Student: How does a binder grip a helical surface where greasy side chains lie among charged ones, given that burying a charge means stripping away its water? The target is a flagellin N-terminal domain-containing protein from Alphaproteobacteria, and the design is a two-helix minibinder of 63 residues.

Target: MVDSISLINSALSTSVGSTRRATELREDSANNLASGTRVNEVRDDPSDYLRAKALIDAVADLGSQKGTIELEQSQIEVGNVALGTIEDLGRQLQGLANAAKTAETLVEREALSEQFNNVRNQIDQVVKDSSFDGEASLTDVSSDLLGIGDASIDYNDFATLTDINAAINSINTAIDDVRTRQSNFGSELAALDVEEEFTTNLANSFQEGIDELVNADLSEEAAVTLAAQVRTDLSFQGQAILAQSESLLLGLFSS

Starting binder: MSDSDEFILLLLKLAREESRKYIKFLYKKRPGSPEKVEKFEKSIFSALDSLEKEFEEARRKEK

Predicted complex (target, then binder):
């Protein structure tokens, strides 16, 4: 049975073989380009231009996709700022409910209840105001959906400590919900950053293909070098970069 | 098949392979909505499918 170290060595040896060939061909291609490119005219072959146009249009399509990703990132960022404001308003609601605990009269508690509802309404206004490019950034958030009650209807204008504690418990739950939503937006932004990077790397790989098709003579060696670079550029895992470096060293011992 | 055709077909093959691996990674490792990952998947493969289609049309127009 092959153990985990042997499996790793086998995978690294396979990767090293491809990487070593690509590195060698890249060095040869760079030398040839330096020596030949200045003396050779760029060839304007209509057939190669038509083939390059397919890649050019793919680069444009990926650029459009990148713009769509950037728009979504901006929408989430607006929503996240709004959630931060809503958390601050939730803390103001906490302060008002806590002040009601020390109020000496029902008139003072009724005044705090009215202030509570004004801040509660500000939550709903922040949600309505949170939009980007005509699209709402928060679609499932409101004072009601967060579970924050109307102080006069649901908390009896803070008439009793039981009423006040119900409000505090609802606010604490709402703040936890807001923080969970902020965490989810953070995860979505991280995912979009990774999607944007992949899209950019794919477009760059196609642009390198366009440049090779138009400017350099296509050979098996140049194609292998570009293929190795394309695979490296499209790899998201940092382990692929580290494996490439370690595989070059292991290839010296294994091959 | 010409060297240019072989080059473009290799590039397209690599792009499809790495995109499949990347989408599989997004489904497994990211907590984001599966719906948004599916949208990204469709957008990427739509671009690759359009490249292939335009490439085949360009081949038919060759003198």

Tutor: It has to match both shape and charge. All the structures and binding outcomes here are computed, not measured.

Student: Step one makes K36G, K39R and R59V in the binder's second helix. K36 forms a salt bridge with target E188, K39 grazes target T68 and E72, and R59 grazes target R51. Is this variant predicted to be a poorer binder than the start?

Tutor: Yes, far poorer, with no reliable bound arrangement. Glycine may loosen the helix, but the three mutations cannot be judged separately.

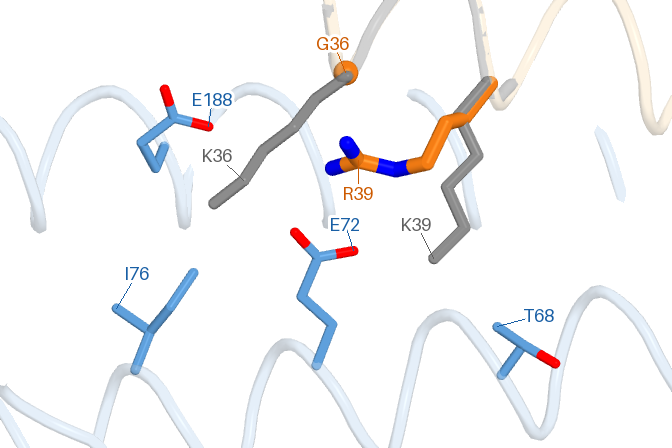
K36G and K39R laid onto the earlier pose near target T68, E72, I76 and E188, with old side chains gray, new ones orange and target residues blue. Only one of the repeated predictions is pictured each time, with dashes for its possible hydrogen bonds; only those that persist from model to model count as bonds in the text.

Student: In the first helix, Y22 lies against target V194, F198 and F236 and hydrogen-bonds to the V194 backbone. Does Y22H strengthen the modelled hold?

Tutor: Yes, predicted binding strengthens, and Y22H is carried forward in the running best. Histidine keeps only target F198, while binder E18 gains F198 and binder L26 gains target A191. Perhaps shedding tyrosine's long, hydroxyl-tipped ring lets the neighbors settle.

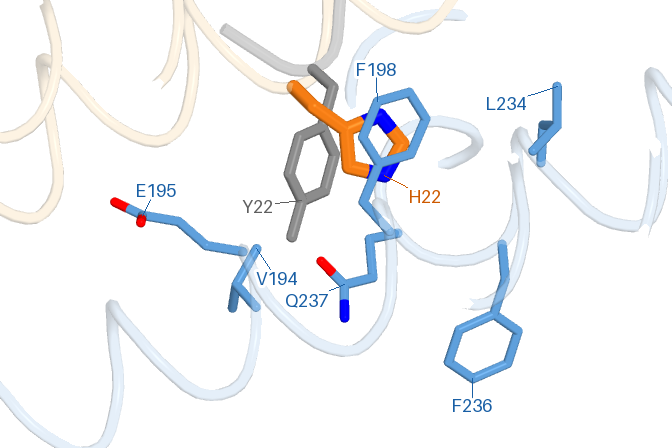
Y22H beside target V194, F198 and F236.

Student: F40, in the second helix, rests on target Q65, I69 and E195. Does F40Y improve predicted recognition?

Tutor: No, it is about the same, so the running best stands. Tyrosine keeps those contacts and adds hydrogen bonds to target T199 and the E195 backbone. These may merely repay the cost of taking its hydroxyl out of water.

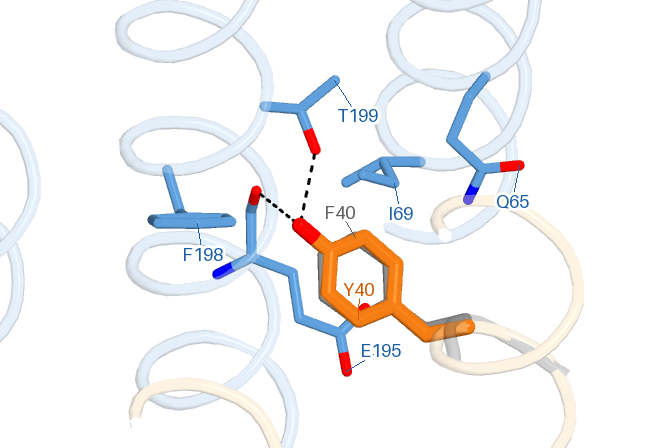
F40Y among target Q65, I69, E195 and T199.

Student: Next come H22M, E54N and R59Q. H22 touches target F198, second-helix E54 meets target A54 and the like-charged D57, and R59 skims target R51. Do they leave predicted binding intact?

Tutor: Yes, essentially untouched, and they are not kept. Methionine reaches target F198 and F236, asparagine keeps target A54 without the repulsion, and glutamine still skims R51. That repulsion may cost little, unless the mutations offset each other.

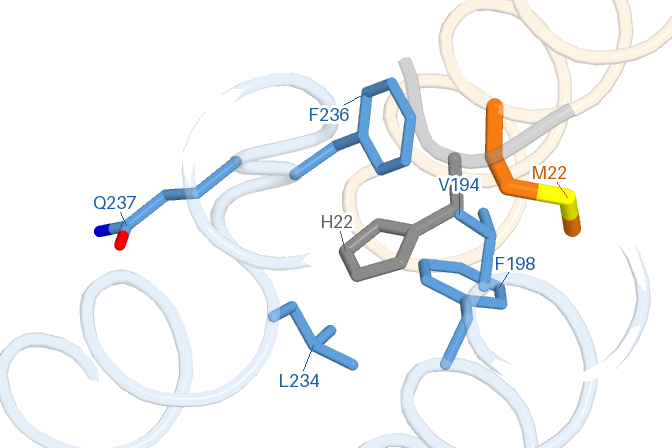
H22M near target V194, F198 and F236.

Student: In the first helix, D3 brushes target L218, S219 and E220, and L11 contacts target V230; R59 is at the edge of target R51. True or false: D3E, L11Y and R59I together would favor binding.

Tutor: False; they are predicted to disfavor it strongly. E3 and I59 stay peripheral, while Y11 keeps V230 and hydrogen-bonds to the backbone of target S205 and F206. Binder L14 loses target V230 and R231, so tyrosine may be crowding its neighbors, though this step does not isolate it.

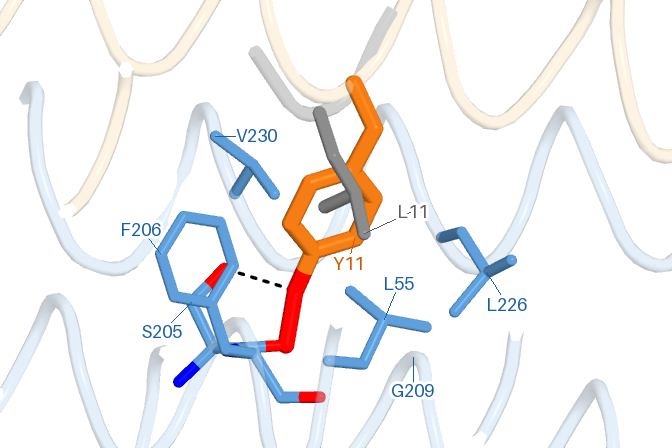
L11Y among target S205, F206 and V230.

Student: First-helix E18 lies against target F198 and L234 and forms a salt bridge with target R231. What consequence does E18D have?

Tutor: Predicted binding becomes much weaker. Aspartate retains only L234. Being a carbon shorter, it may hold its charge awkwardly close to this nonpolar patch, and it also suits helices less well.

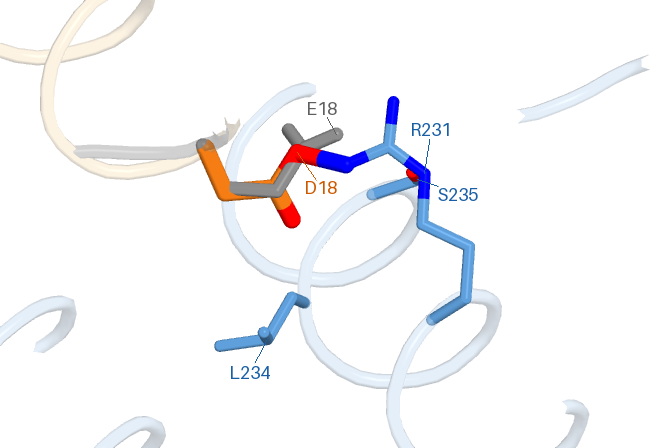
E18D near target R231, L234 and S235, with the old binder laid onto the new pose.

Student: E54D shortens the binder glutamate that touches target A54 and D57. Is that variant expected to bind more poorly than the running best?

Tutor: No, it is predicted to be equivalent, and E54 stays. Aspartate still touches target A54 and remains near the negative D57. Side-chain length seems to matter little here.

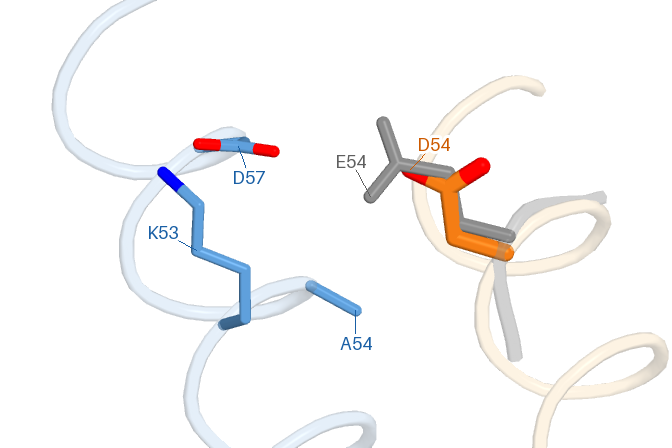
E54D beside target K53, A54 and D57.

Student: L11 contacts target V230, first-helix S19 contacts target F198, and second-helix L48 contacts target F206. Do L11I, S19M and L48F strengthen the binder's grip?

Tutor: No, computed binding gets far weaker, and there is no trustworthy placement from which to read contacts. Two larger side chains and one that branches nearer the backbone may spoil a close fit, but any of them could be responsible.

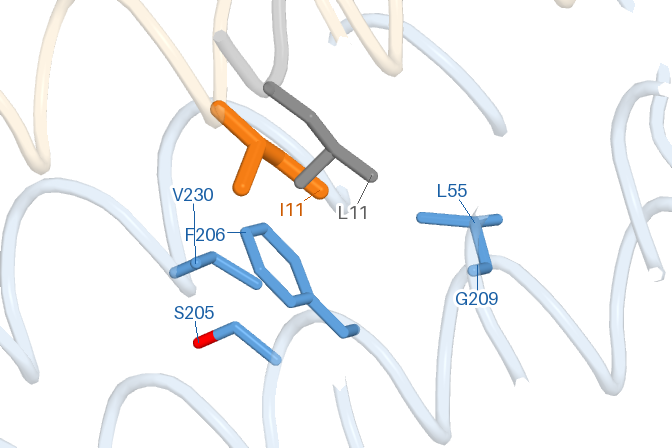
L11I near target L55, F206 and V230.

Student: D3 grazes target L218, S219 and E220, first-helix L14 meets target A227, V230 and R231, and second-helix A58 touches target L50. Do D3T, L14M and A58W improve recognition?

Tutor: No, modelled recognition is unaffected, and none is retained. Threonine settles against target S219 and E220, methionine keeps leucine's partners, and tryptophan adds target R51. There seems to be room for them, but extra contact need not bring a gain.

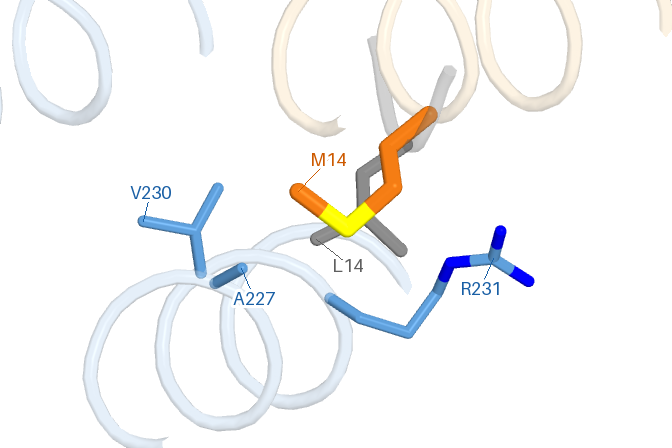
L14M beside target A227, V230 and R231.

Student: L26, in the first helix, covers target A191, V194 and E195. Does L26V leave binding intact?

Tutor: Yes, the prediction hardly moves, and L26 stays. Valine keeps only E195, and binder K36 loses its salt bridge to target E188. New contacts, such as binder A47 with target L62, may compensate, or the lost ones may be worth little.

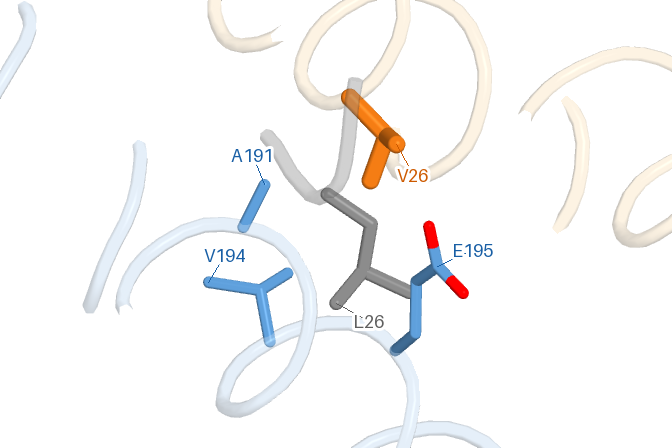
L26V beside target A191, V194 and E195.

Student: First-helix L9 has no steady partner, E18 meets target F198, L234 and R231, and H22 meets F198. True or false: L9E, E18A and H22N would favor binding relative to the running best.

Tutor: False; predicted binding is about the same, so they are set aside. E9 finds no steady partner, A18 touches target F198 and L234, and N22 keeps F198. The salt bridge from position 18 is dispensable in this combination, which suggests that E18D suffers from aspartate itself more than from losing that bridge.

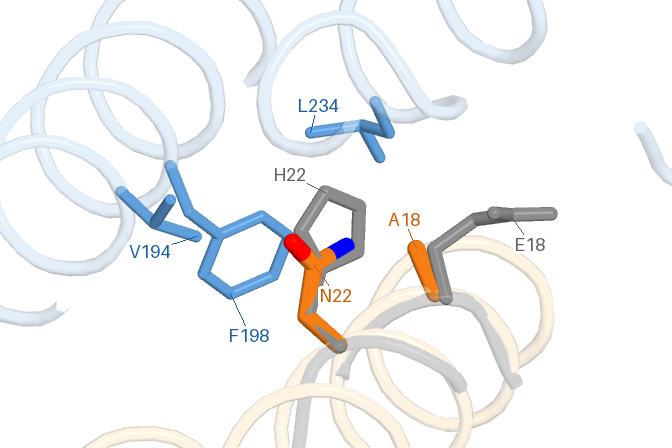
E18A and H22N near target V194, F198 and L234, with the old binder laid onto the new pose.

Student: First-helix E6 sits near the like-charged target E220, H22 touches target F198, and F40 covers target Q65, I69 and E195. What do E6K, H22K and F40R do to binding?

Tutor: It is predicted to become far weaker. Yet K6 pairs with target E220, K22 keeps F198, and R40 forms salt bridges with target E72 and E195. R40 also gives up Q65 and I69, and binder S43 loses its hydrogen bond to Q65. Lost packing and partly buried charges may outweigh the new pairs, though no single mutation can be blamed.

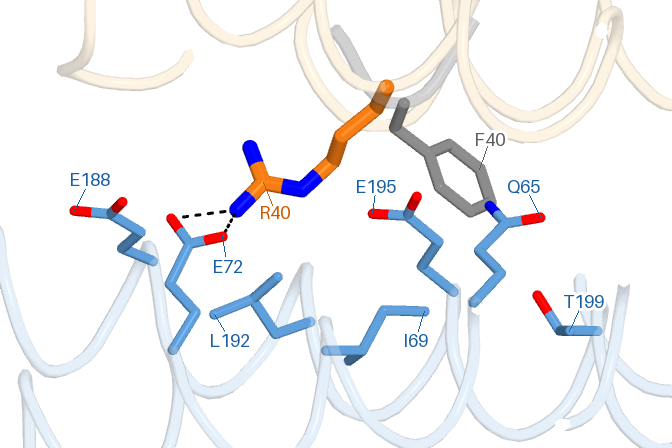
F40R among target Q65, I69, E72 and E195.

Student: D5 and E62, near opposite ends of the binder chain, both form salt bridges with target R51. E62 also hydrogen-bonds to target S47, and K36 pairs with target E188. Is the D5E, K36N and E62D variant a poorer binder?

Tutor: Yes, far poorer in the prediction, with no dependable docking. The acids keep their charge but change their reach, which may matter around R51. Asparagine could also weaken the second helix, and this step cannot separate those explanations.

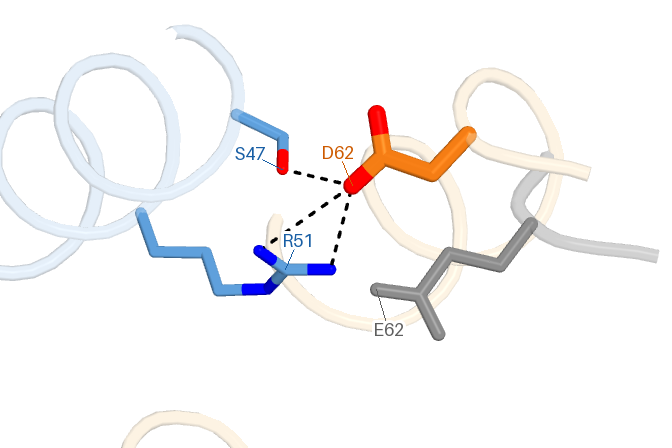
E62D beside target S47 and R51.

Student: First-helix E17 forms a salt bridge with target R231. Does E17R strengthen the hold on the target?

Tutor: No, computed binding stays roughly where it is, and E17 remains. Arginine puts a positive charge near R231, so the contacts do not explain the indifference. Perhaps water screens these charges.

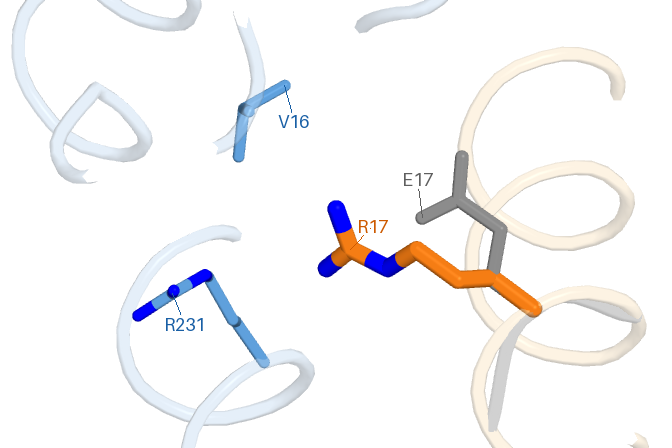
E17R near target V16 and R231, with the old binder laid onto the new pose.

Student: Binder S19 lies against target F198. Does S19I alone confer better recognition?

Tutor: No, predicted recognition worsens sharply, and no convincing complex emerges. The space beside F198 probably suits only a small residue, which also fits the step containing S19M.

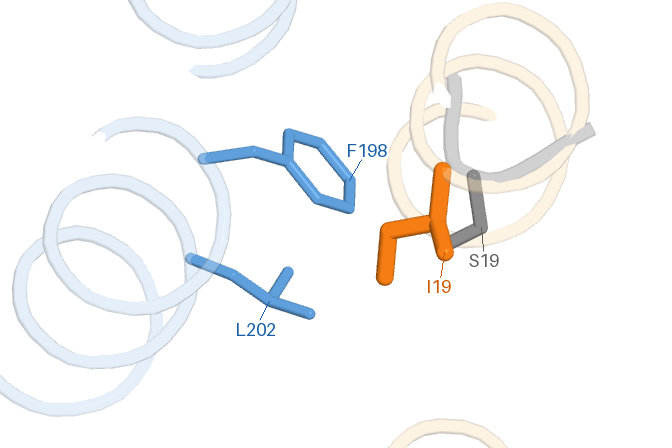
S19I laid onto the earlier pose beside target F198 and L202.

Student: Binder H22 also leans on target F198. Does H22F leave binding intact?

Tutor: Yes, modelled binding is essentially unchanged, so histidine stays. Phenylalanine touches target V194, E195 and F198, while binder L26 loses target A191 and V194. Since phenylalanine matches histidine, the original tyrosine's drawback may be its hydroxyl.

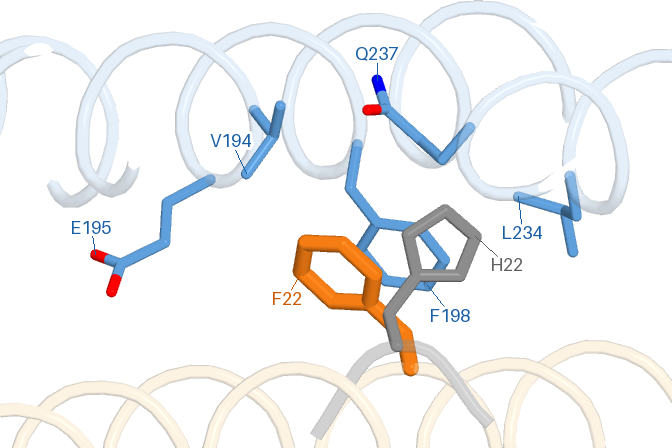
H22F beside target V194, E195 and F198.

Student: Back to binder E17 and its salt bridge with target R231. True or false: E17D would favor binding.

Tutor: False; expected binding is unaffected, and the running best holds. Aspartate loses the bridge and only grazes the target's S4 and L7. Together with E17R, this suggests that the bridge contributes little.

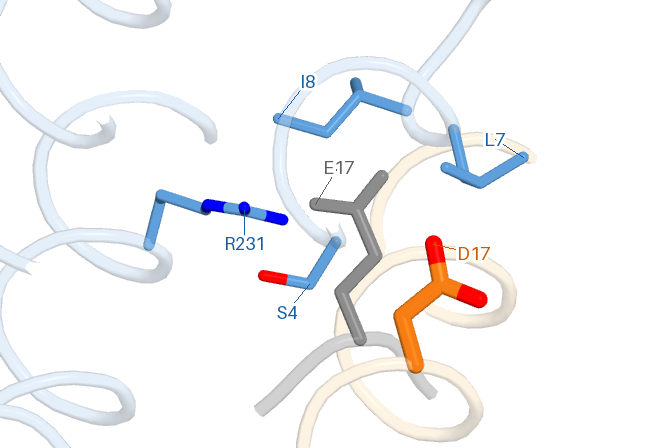
E17D with target S4, L7, I8 and R231.

Student: D3 skims target L218, S219 and E220. R30, in the binder's loop, touches target A191 and forms salt bridges with target E72, E188 and E195. Second-helix A47 scarcely reaches target D61 and L62. What consequence do D3P, R30Y and A47I have?

Tutor: Predicted binding becomes stronger, and all three are kept. Proline rests on target L218, S219 and E220, tyrosine on target S187, A190 and A191, and isoleucine on target A58, D61 and L62. The loop residue's salt bridges disappear, as do those from binder E17 and E18 to target R231. Closer nonpolar packing plausibly outweighs them, and proline can suit the start of a helix, but the credit belongs to the group.

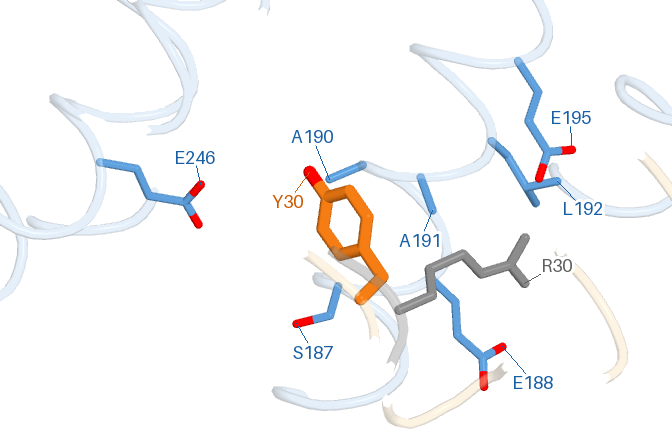
R30Y near target S187, E188, A190, A191 and E195.

Student: Which design is best overall?

Tutor: The one carrying D3P, Y22H, R30Y and A47I. It is predicted to bind far better than the start, and its interface is modelled with confidence.

Final binder: MSPSDEFILLLLKLAREESRKHIKFLYKKYPGSPEKVEKFEKSIFSILDSLEKEFEEARRKEK

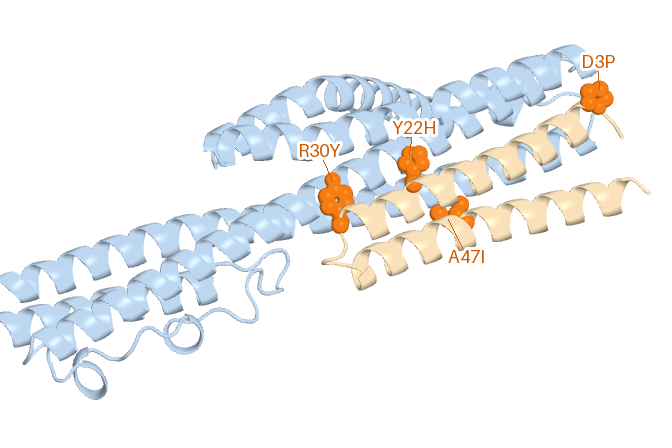
The whole final complex, with the target pale blue, the binder pale orange and side chains that differ from the start as orange spheres.

Student: So what does this target want from a binder?

Tutor: The predictions favor a closely fitted nonpolar face. Binder F7 covers target L218 and L226, binder L11, A15, L48 and L51 surround target F206, and binder E18, S19 and H22 gather at target F198. Polar contacts frame this face, with binder D5 and E62 pairing with target R51, and binder S43 hydrogen-bonding to target Q65. Several of these roles rest on modelled contacts alone.

On the binder, the predictions favor a small residue at 19, histidine or phenylalanine over tyrosine at 22, an aromatic ring at 40, and P3, Y30 and I47 as a set. Positions 17 and 54 tolerate the changes tried. They argue against aspartate at 18 and isoleucine at 19. Less certainly, because the mutations come in groups, they also discourage reshaping L11, putting positive charges at 22 and 40, placing poor helix formers at 36, and changing the reach of the acids around target R51. Overall, they favor a snug fit over simply adding salt bridges or hydrogen bonds.